The surface covered by the binder, a nanobody, consisted of helices and neighboring loops on a rhodanese-like domain-containing protein from Ellagibacter. It mixed nonpolar, polar and charged side chains and included a loop near the target's amino terminus. All structures and outcomes described here were computed rather than measured, with effects on binding inferred from how the modelled interfaces were rated.

Target sequence: MGFRSWRFCVVLKADNLVQINTPADAEANLDSSDYVFIDLRKADDYKAGHIKGAIAADMDACKGGDFQNGVDTMKAALKDATGSESGADKKLVLICYSGKTYAQAGTNVLSVIGANMDNVFTLEGGMKVWTGATEA

Starting nanobody: EVQLVESGGGLVQPGGSLTLSCAASGSISGFDFMAWYRQAPGKKRELVAGIFSSGKTEYMDSVKGRFTISRDNAKNSVYLQMNSLRAEDTAVYYCAAVYYRNGVFYDYWGQGTLVTVSS

The two are predicted to dock like this:
């Protein structure tokens, strides 16, 4: 019949409380070497226009259930941008379409790869509301 | 409901080897990712090695070539073979398992097993 039940089995439902970075705060820090802006949108939308200096880490497959793709994509993007697959000590600002489901995927991926979650932020309102500098 | 129990930790000299085991109370075939994390005193918990359901593995840079993660779905177990151990590998090692479904992240953690690498 097996042993007595173990003391705990910790089930952490994904914490959807993501720290918020306002558009004004983000714009003020676009040129800061302490920040990495990470565009989680589909690759074609990133290529069509993205926040100045943002790196691409397409989370569409991850949002659809391919978690391994999300981890591979994020680690590659962070290694290229910071030299570390987990983002070093940089503040990481996640950019999505409207600030919700892609940000959840990116946050979950960052948690698993061991990023410092105190430094992870979601851009409030995503690209939908962004009026600052962009590039292609 | 899934419980993870780590074993195999202990005291070992530098250059030595240990195998950590993580036994699950249920099937592990449905987890998207299983991993070993570690936390040394005064440091943040960090990913050491992970294995996806596809069999693809990931390692932190400082353990590549020294540590090997593997899984045995028939035994509901995940292993970490640690070779060429160094003092900086001293930590509590935790087994973790992840489901990712419908945009929601679920994870399970064991209580940890202590590895001490010391002369």
């Amino acid at each position: 019949m097996g042993f007595r039940s173990w003391r705990f089995c910790v089930v952490l439902k994904a914490d959807n409380l993501v720290q918020i970075n306002t558009p004004a705060d983000a714009e003020a820090n676009l040129d800061s070497s302490d920040y990495v802006f990470i565009d989680l949108r589909k690759a074609d939308d990133y290529k069509a226009g993205h926040i100045k200096g943002a790196i691409a880490a397409d989370m569409d497959a991850c949002k659809g259930g391919d978690f391994q793709n999300g981890v591979d994509t994020m680690k590659a993007a962070l290694k290229d941008a910071t030299g570390s697959e987990s983002g070093a000590d940089k503040k990481l600002v996640l950019i999505c379409y409207s600030g919700k489901t892609y940000a959840q995927a990116g946050t979950n991926v960052l948690s698993v790869i061991g990023a410092n979650m105190d430094n992870v932020f979601t851009l409030e309102g995503g690209m939908k509301v962004w009026t600052g500098a962009t590039e292609a | 409901e899934v419980q993870l129990v780590e074993s195999g930790g202990g005291l070992v000299q530098p250059g030595g080897s240990l195998t950590l085991s993580c036994a699950a109370s249920g099937s592990i075939s449905g987890f998207d990712f299983m991993a070993w994390y570690r936390q040394a005193p005064g440091k943040k918990r960090e990913l050491v090695a992970g294995i996806f359901s596809s069999g693809k593995t990931e390692y932190m840079d400082s353990v590549k070539g020294r540590f090997t993660i593997s899984r045995d779905n028939a035994k509901n177990s995940v292993y970490l073979q640690m070779n060429s151990l160094r003092a900086e590998d001293t930590a509590v090692y935790y087994c973790a398992a992840v489901y990712y479904r419908n945009g929601v992240f679920y994870d399970y953690w064991g209580q940890g097993t202590l590895v001490t690498v010391s002369s």

Residues were numbered sequentially along each chain, not by an antibody scheme. Each candidate was made from the best design so far and compared with it.

The first candidate, Tyr100→Asp/Asp107→Tyr in the binder's third complementarity-determining loop (CDR3), came out behind the starting design in the prediction. The changes made an aromatic ring and a carboxylate trade places within the loop. Neither design could be placed reliably on the target, so contacts could not explain the difference.

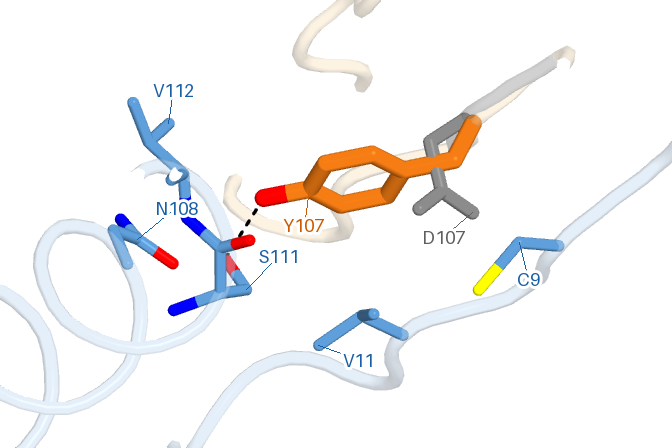
The Asp107→Tyr change, with the old binder laid onto the new pose, showing the old side chain in gray, the new one in orange and target Cys9, Val11, Asn108, Ser111 and Val112 in blue. Here and below, any dashes link polar atoms that lie close in one sampled model; the discussion ignores those that don't recur across predictions.

Phe52→Leu, in the binder's CDR2, was computed to be unfavorable. Leucine kept the position hydrophobic but gave up the broad, flat face of the ring. The binding mode remained uncertain, and no particular lost contact could be blamed.

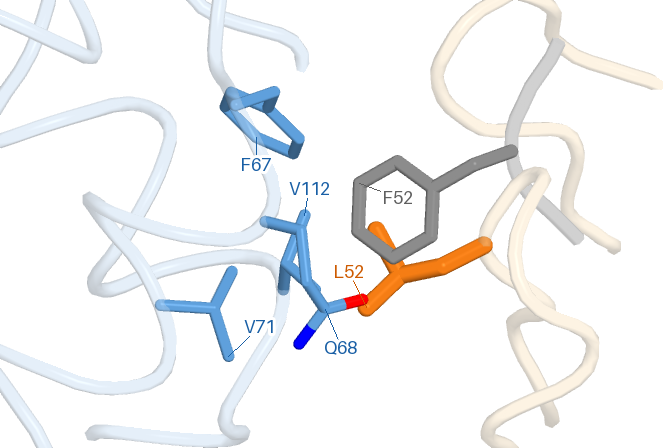
The Phe52→Leu change beside target Phe67, Gln68, Val71 and Val112.

With Phe52→Ile, predicted affinity also fell, again without a dependable pose. Two differently branched aliphatic residues had now trailed phenylalanine, which tentatively suggested that the size or shape of the ring mattered. The starting design was retained.

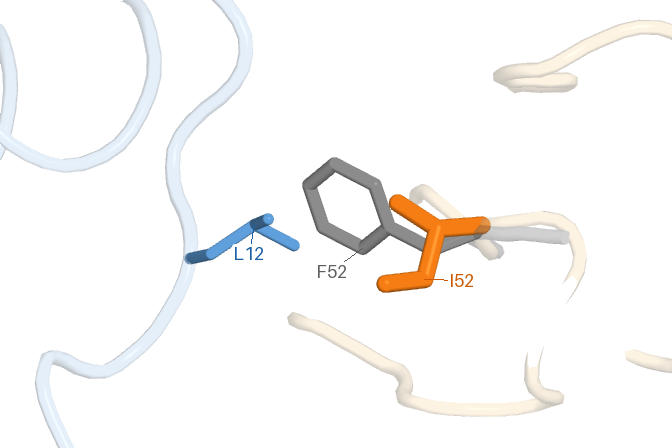
The Phe52→Ile change with target Leu12, the old binder laid onto the new pose.

Glu58→Asp, in CDR2, came out far ahead in the prediction and gave the best design so far. The nanobody now adopted a well-defined pose, in which its Asp58 formed a salt bridge with Lys75 on a target helix. Aspartate carries the same charge as glutamate on a side chain shorter by one methylene, so the gain probably reflected where the carboxylate was held. The uncertain starting pose allowed no direct comparison of contacts.

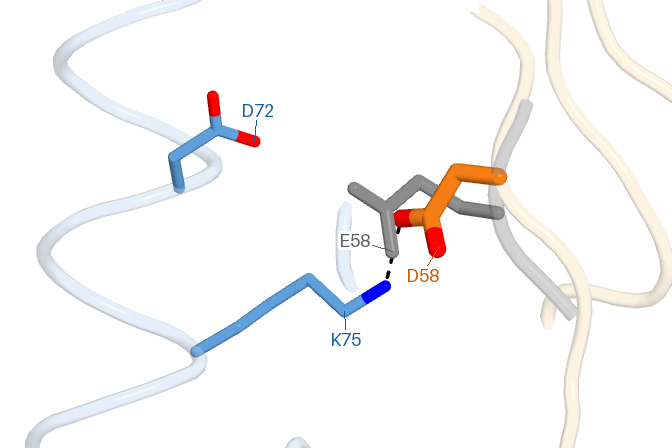
The Glu58→Asp change with target Asp72 and Lys75.

In CDR3, Val104→Ile was expected to hurt binding and was not kept. The valine had only grazed target Asp15, and the larger isoleucine found no consistent partner. Nearby, binder Tyr100 lost its hydrogen bond to the backbone of target Cys62. The added bulk may have disturbed the loop, allowing a peripheral position to affect a contact several residues away.

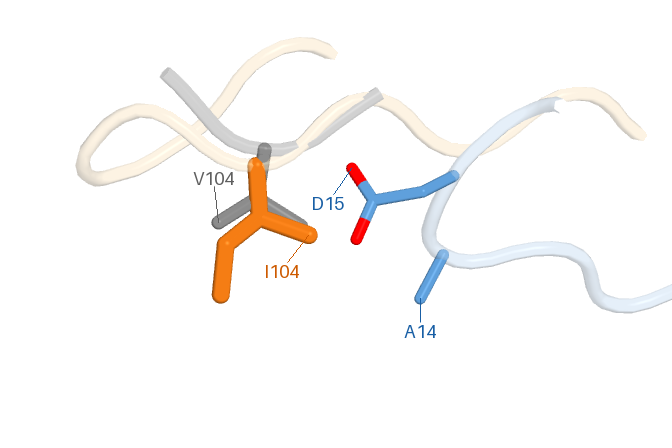
The Val104→Ile change near target Ala14 and Asp15.

Tyr106→Trp, also in CDR3, left predicted affinity essentially unchanged. Tyrosine had rested against Leu12 and Ala14 of the target's amino-terminal loop, whereas tryptophan lay against Lys13. One set of loop contacts had apparently been exchanged for another of similar worth, and the tyrosine stayed.

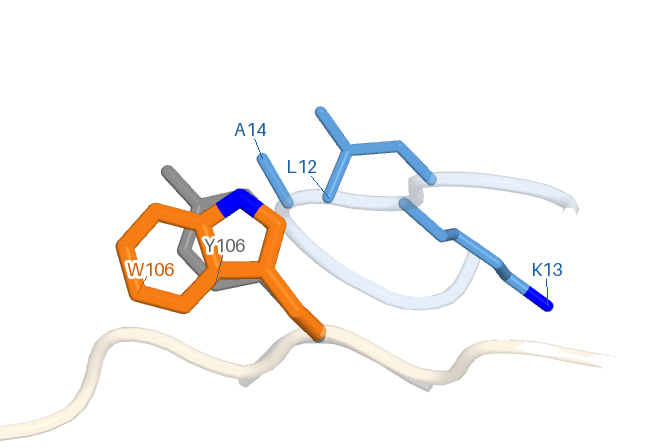
The Tyr106→Trp change alongside target Leu12, Lys13 and Ala14.

At the adjacent position, Phe105→Pro was computed to be strongly unfavorable. Binder Phe105 had nestled against target Phe67, Asn108 and Val112 while its backbone formed a hydrogen bond with target Asp15. With proline, the complex could no longer be modelled with confidence. Proline lacks both the aromatic ring and the backbone amide hydrogen, and it restricts the shape of a loop, so any of these effects could have contributed.

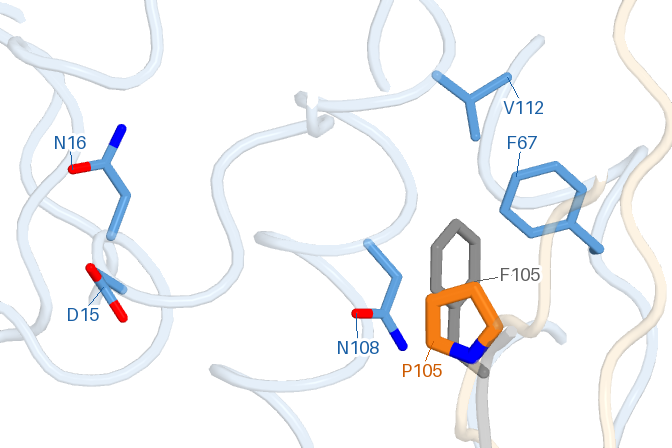
The Phe105→Pro change among target Asp15, Asn16, Phe67, Asn108 and Val112.

The CDR3 candidate Tyr106→Arg/Tyr108→Met came out behind in the prediction. Both tyrosines had lain along the target's amino-terminal loop, Tyr106 against Leu12 and Ala14 and Tyr108 against Val10 and Leu12, and neither replacement held a lasting contact. The nanobody also shifted. Its Tyr100 moved its hydrogen bond from the backbone of target Cys62 to that of Lys63 and leaned on Gly64, while its Phe105 left target Asn108 and Val112 for Cys62. Lost aromatic packing was a plausible cause, but the cost could not be divided between the two changes.

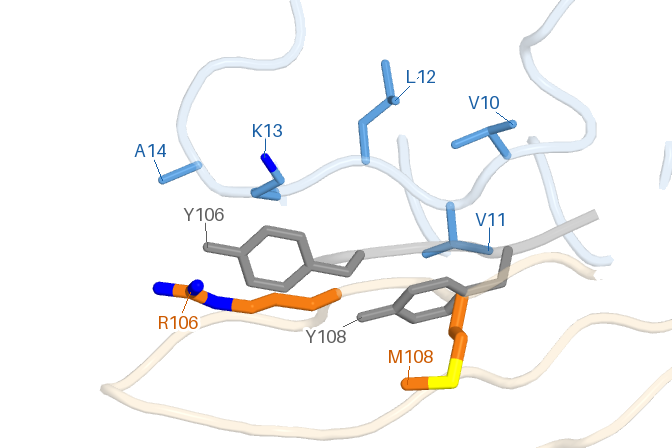
The Tyr106→Arg/Tyr108→Met changes with the target segment from Val10 to Ala14.

Predicted affinity rose with Asp107→Leu in CDR3, and this candidate, which also carried Asp58, became the best design so far. Aspartate had made only glancing contact with target Val11 and Lys13, and leucine was similarly loose against Cys9 and Val10. Direct contacts therefore explained little. One possibility was that a neutral side chain suited this largely nonpolar stretch better than a carboxylate, which is costly to withdraw from water.

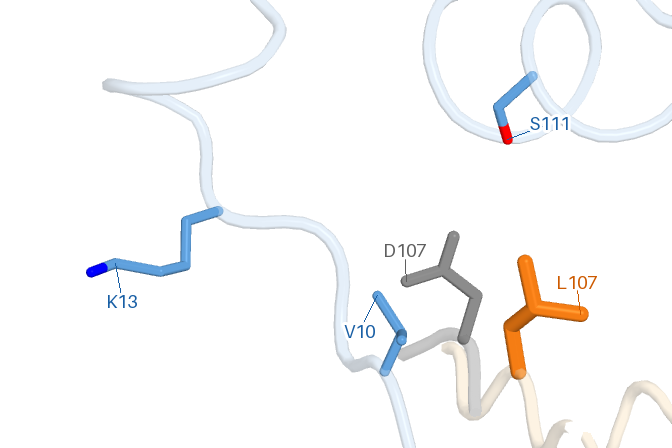
The Asp107→Leu change with target Val10, Lys13 and Ser111.

Asp58→Gln, in CDR2, was expected to hurt. The salt bridge with target Lys75 became a neutral hydrogen bond. Removing the charge ended a close approach to the like-charged target Glu85, and binder Phe52 gained contact with target Phe67, but these were evidently not enough to compensate. The result suggested that charge pairing with Lys75 was worth more than hydrogen bonding alone, and Asp58 was kept.

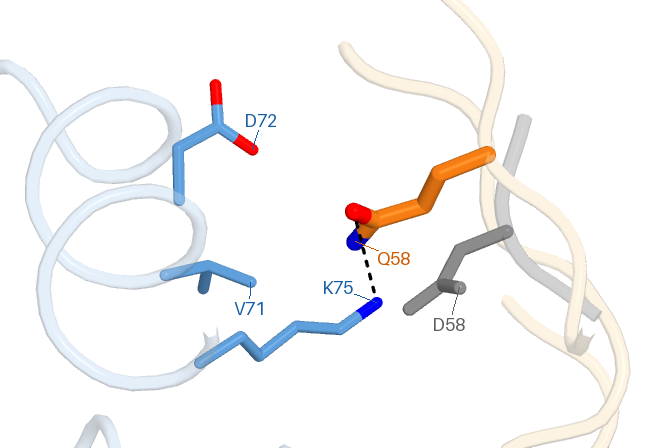
The Asp58→Gln change beside target Val71, Asp72 and Lys75.

With Asp58→Glu/Tyr108→Met, spanning CDR2 and CDR3, predicted affinity fell sharply. Glutamate still paired with target Lys75, but its acidic neighbor on the target was now Asp72 instead of Glu85. Methionine lost the light contact that binder Tyr108 had by then made with target Phe8 and Cys9. Binder Tyr100 also lost its hydrogen bond to target Cys62, and binder Phe105 traded target Val112 for Gly65. Although the two changes were not separated here, the outcome agreed with the earlier advantage of aspartate over glutamate and implied that a salt bridge alone was insufficient.

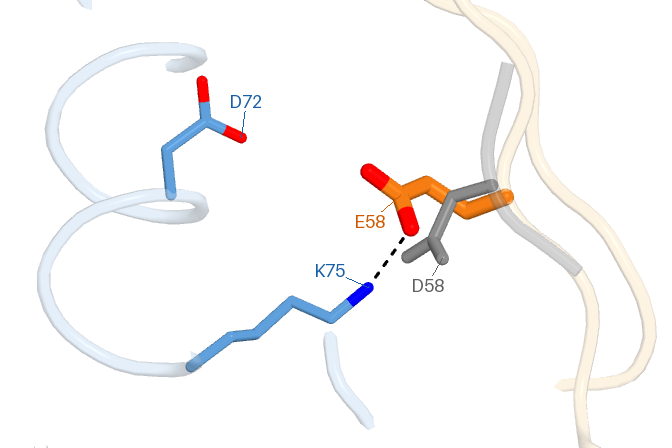
The Asp58→Glu change with target Asp72 and Lys75.

Lys56→Asn/Leu107→Trp, involving the same two loops, was computed to be highly unfavorable. Binder Lys56 had lain across target Gln68 and formed a salt bridge with Asp72, whereas the short, neutral asparagine merely brushed Gln68. Tryptophan made more contact than leucine had, hydrogen bonding to target Asn108 and pressing against Ser111 and Val112.

The surrounding interface changed as well. In the binder framework, Tyr37 switched its hydrogen bond from the backbone of target Val112 to that of Ser111, and Lys44 and Leu47 met target Asp118 and Gly114, respectively. Binder Ser54 lost its hydrogen bond to target Gln68, and binder Val98 came away from target Phe67. The new contacts apparently failed to offset those lost, although neither change could be singled out.

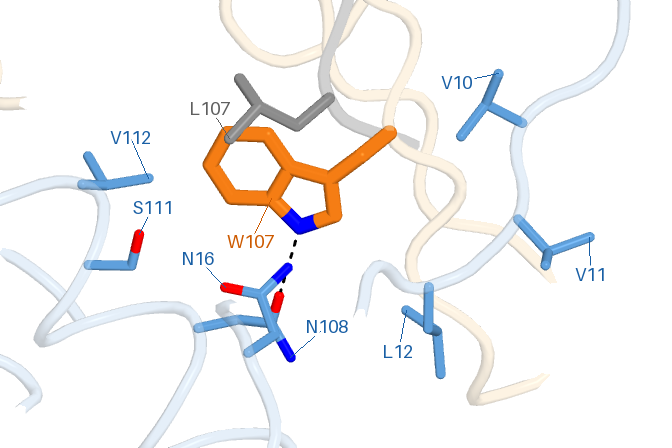
The Leu107→Trp change among target Val10, Val11, Leu12, Asn16, Asn108, Ser111 and Val112.

Within CDR3, Tyr100→Gly/Leu107→Val came out far behind in the prediction. Binder Tyr100 had hydrogen bonded to the backbone of target Cys62 and covered Gly65 and Phe67, and glycine preserved none of this. Valine, like leucine before it, only skimmed target Val10. The pose moved, with binder Phe105 leaving target Val112 for Cys62 and Gly65. Removing the ring and adding glycine's flexibility could have loosened the loop, but a contribution from the valine could not be excluded.

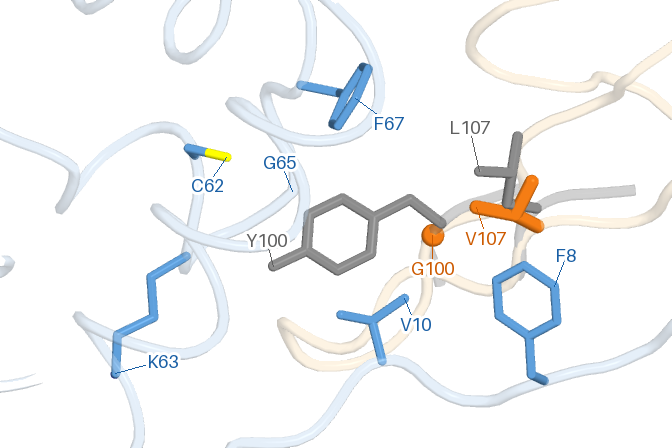
The Tyr100→Gly/Leu107→Val changes with target Phe8, Val10, Cys62, Lys63, Gly65 and Phe67.

Asn102→Pro/Tyr106→Arg, also within CDR3, was expected to help and became the best design so far. Asparagine had held no stable contact, whereas proline settled against target Gly64 and Gly65. Glycines leave the backbone exposed, which can let a compact ring approach closely, and proline may also have stiffened the binder loop. Position 106 stayed marginal, with tyrosine grazing target Val10 and Val11 and arginine grazing those and Leu12. The proline contact was the clearest structural difference, but the predicted gain belonged to the pair.

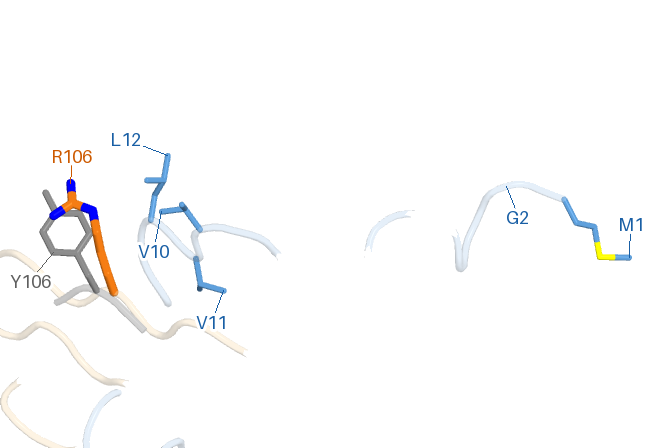
The Tyr106→Arg change with target Met1, Gly2, Val10, Val11 and Leu12.

For Phe52→Asn/Lys56→Met, in CDR2, predicted affinity fell steeply. Binder Phe52 had rested on target Gln68 and Val71, and binder Lys56 had combined contact with Gln68 and a salt bridge to Asp72. The candidate had no reliable binding mode. Asparagine offers little nonpolar surface and methionine carries no charge, so the pair probably removed two kinds of attachment to the same helix at once.

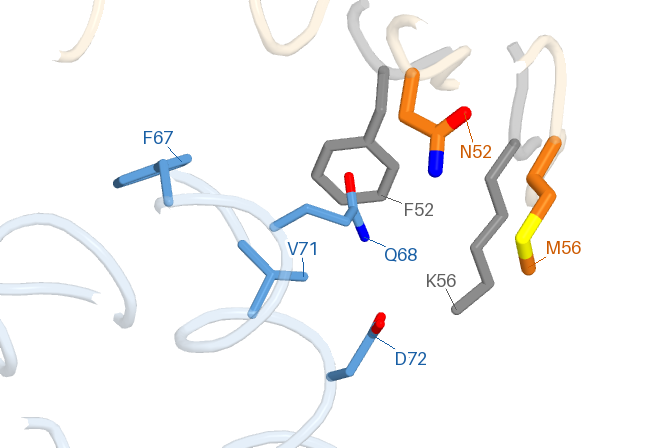
The Phe52→Asn/Lys56→Met changes beside target Phe67, Gln68, Val71 and Asp72.

The best design overall carried Glu58→Asp/Asn102→Pro/Tyr106→Arg/Asp107→Leu. It came out far ahead of the starting nanobody in the prediction, and its interface was modelled with confidence.

Final sequence: EVQLVESGGGLVQPGGSLTLSCAASGSISGFDFMAWYRQAPGKKRELVAGIFSSGKTDYMDSVKGRFTISRDNAKNSVYLQMNSLRAEDTAVYYCAAVYYRPGVFRLYWGQGTLVTVSS

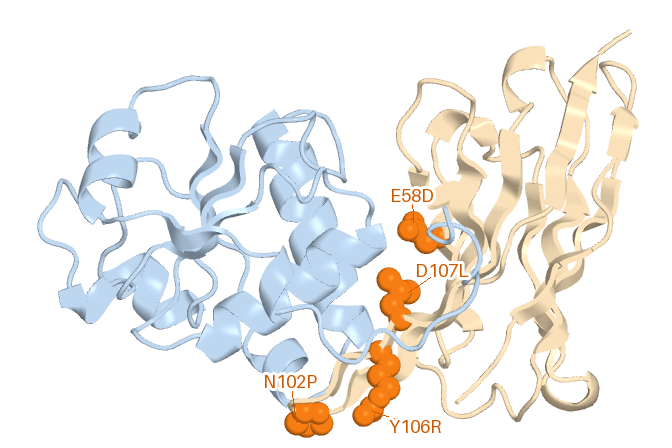
The whole final complex, with the target in pale blue, the binder in pale orange and the side chains that differ from the start as orange spheres.

Taken together, the predictions favored a binder that covered target Phe67 and Val112 with nonpolar side chains. Binder Phe33 in CDR1 and Val98 and Phe105 in CDR3 each contacted both residues. Beside them, position 100 was well served by a tyrosine that could lie on Phe67 and hydrogen bond to the Cys62 backbone, and position 102 accommodated a proline against the target's glycines. Along the helix from target Gln68 to Lys75, the favored CDR2 offered an aromatic ring at 52, a positive charge at 56 for Asp72 and a short acidic side chain at 58 for Lys75. Binder Ser54 and Tyr37 added hydrogen bonds to target Gln68 and the Val112 backbone, and binder Lys44 paired with target Asp89. These three, like Phe33 and Val98, were never varied.

Binder positions 106 and 107, which faced the target's amino-terminal loop, contributed little direct contact in the final model. Tyrosine and tryptophan were comparable at 106, arginine was accepted alongside Pro102, and leucine was preferred to aspartate at 107. The predictions argued against glutamate or glutamine at 58, leucine or isoleucine at 52, isoleucine at 104 and proline at 105. Replacing Lys56, Tyr100 or Tyr108 was also disfavored, though only paired changes tested this. Any change that pulled binder Tyr100 off the Cys62 backbone or binder Phe105 off Val112 lowered predicted affinity, even when it created contacts elsewhere.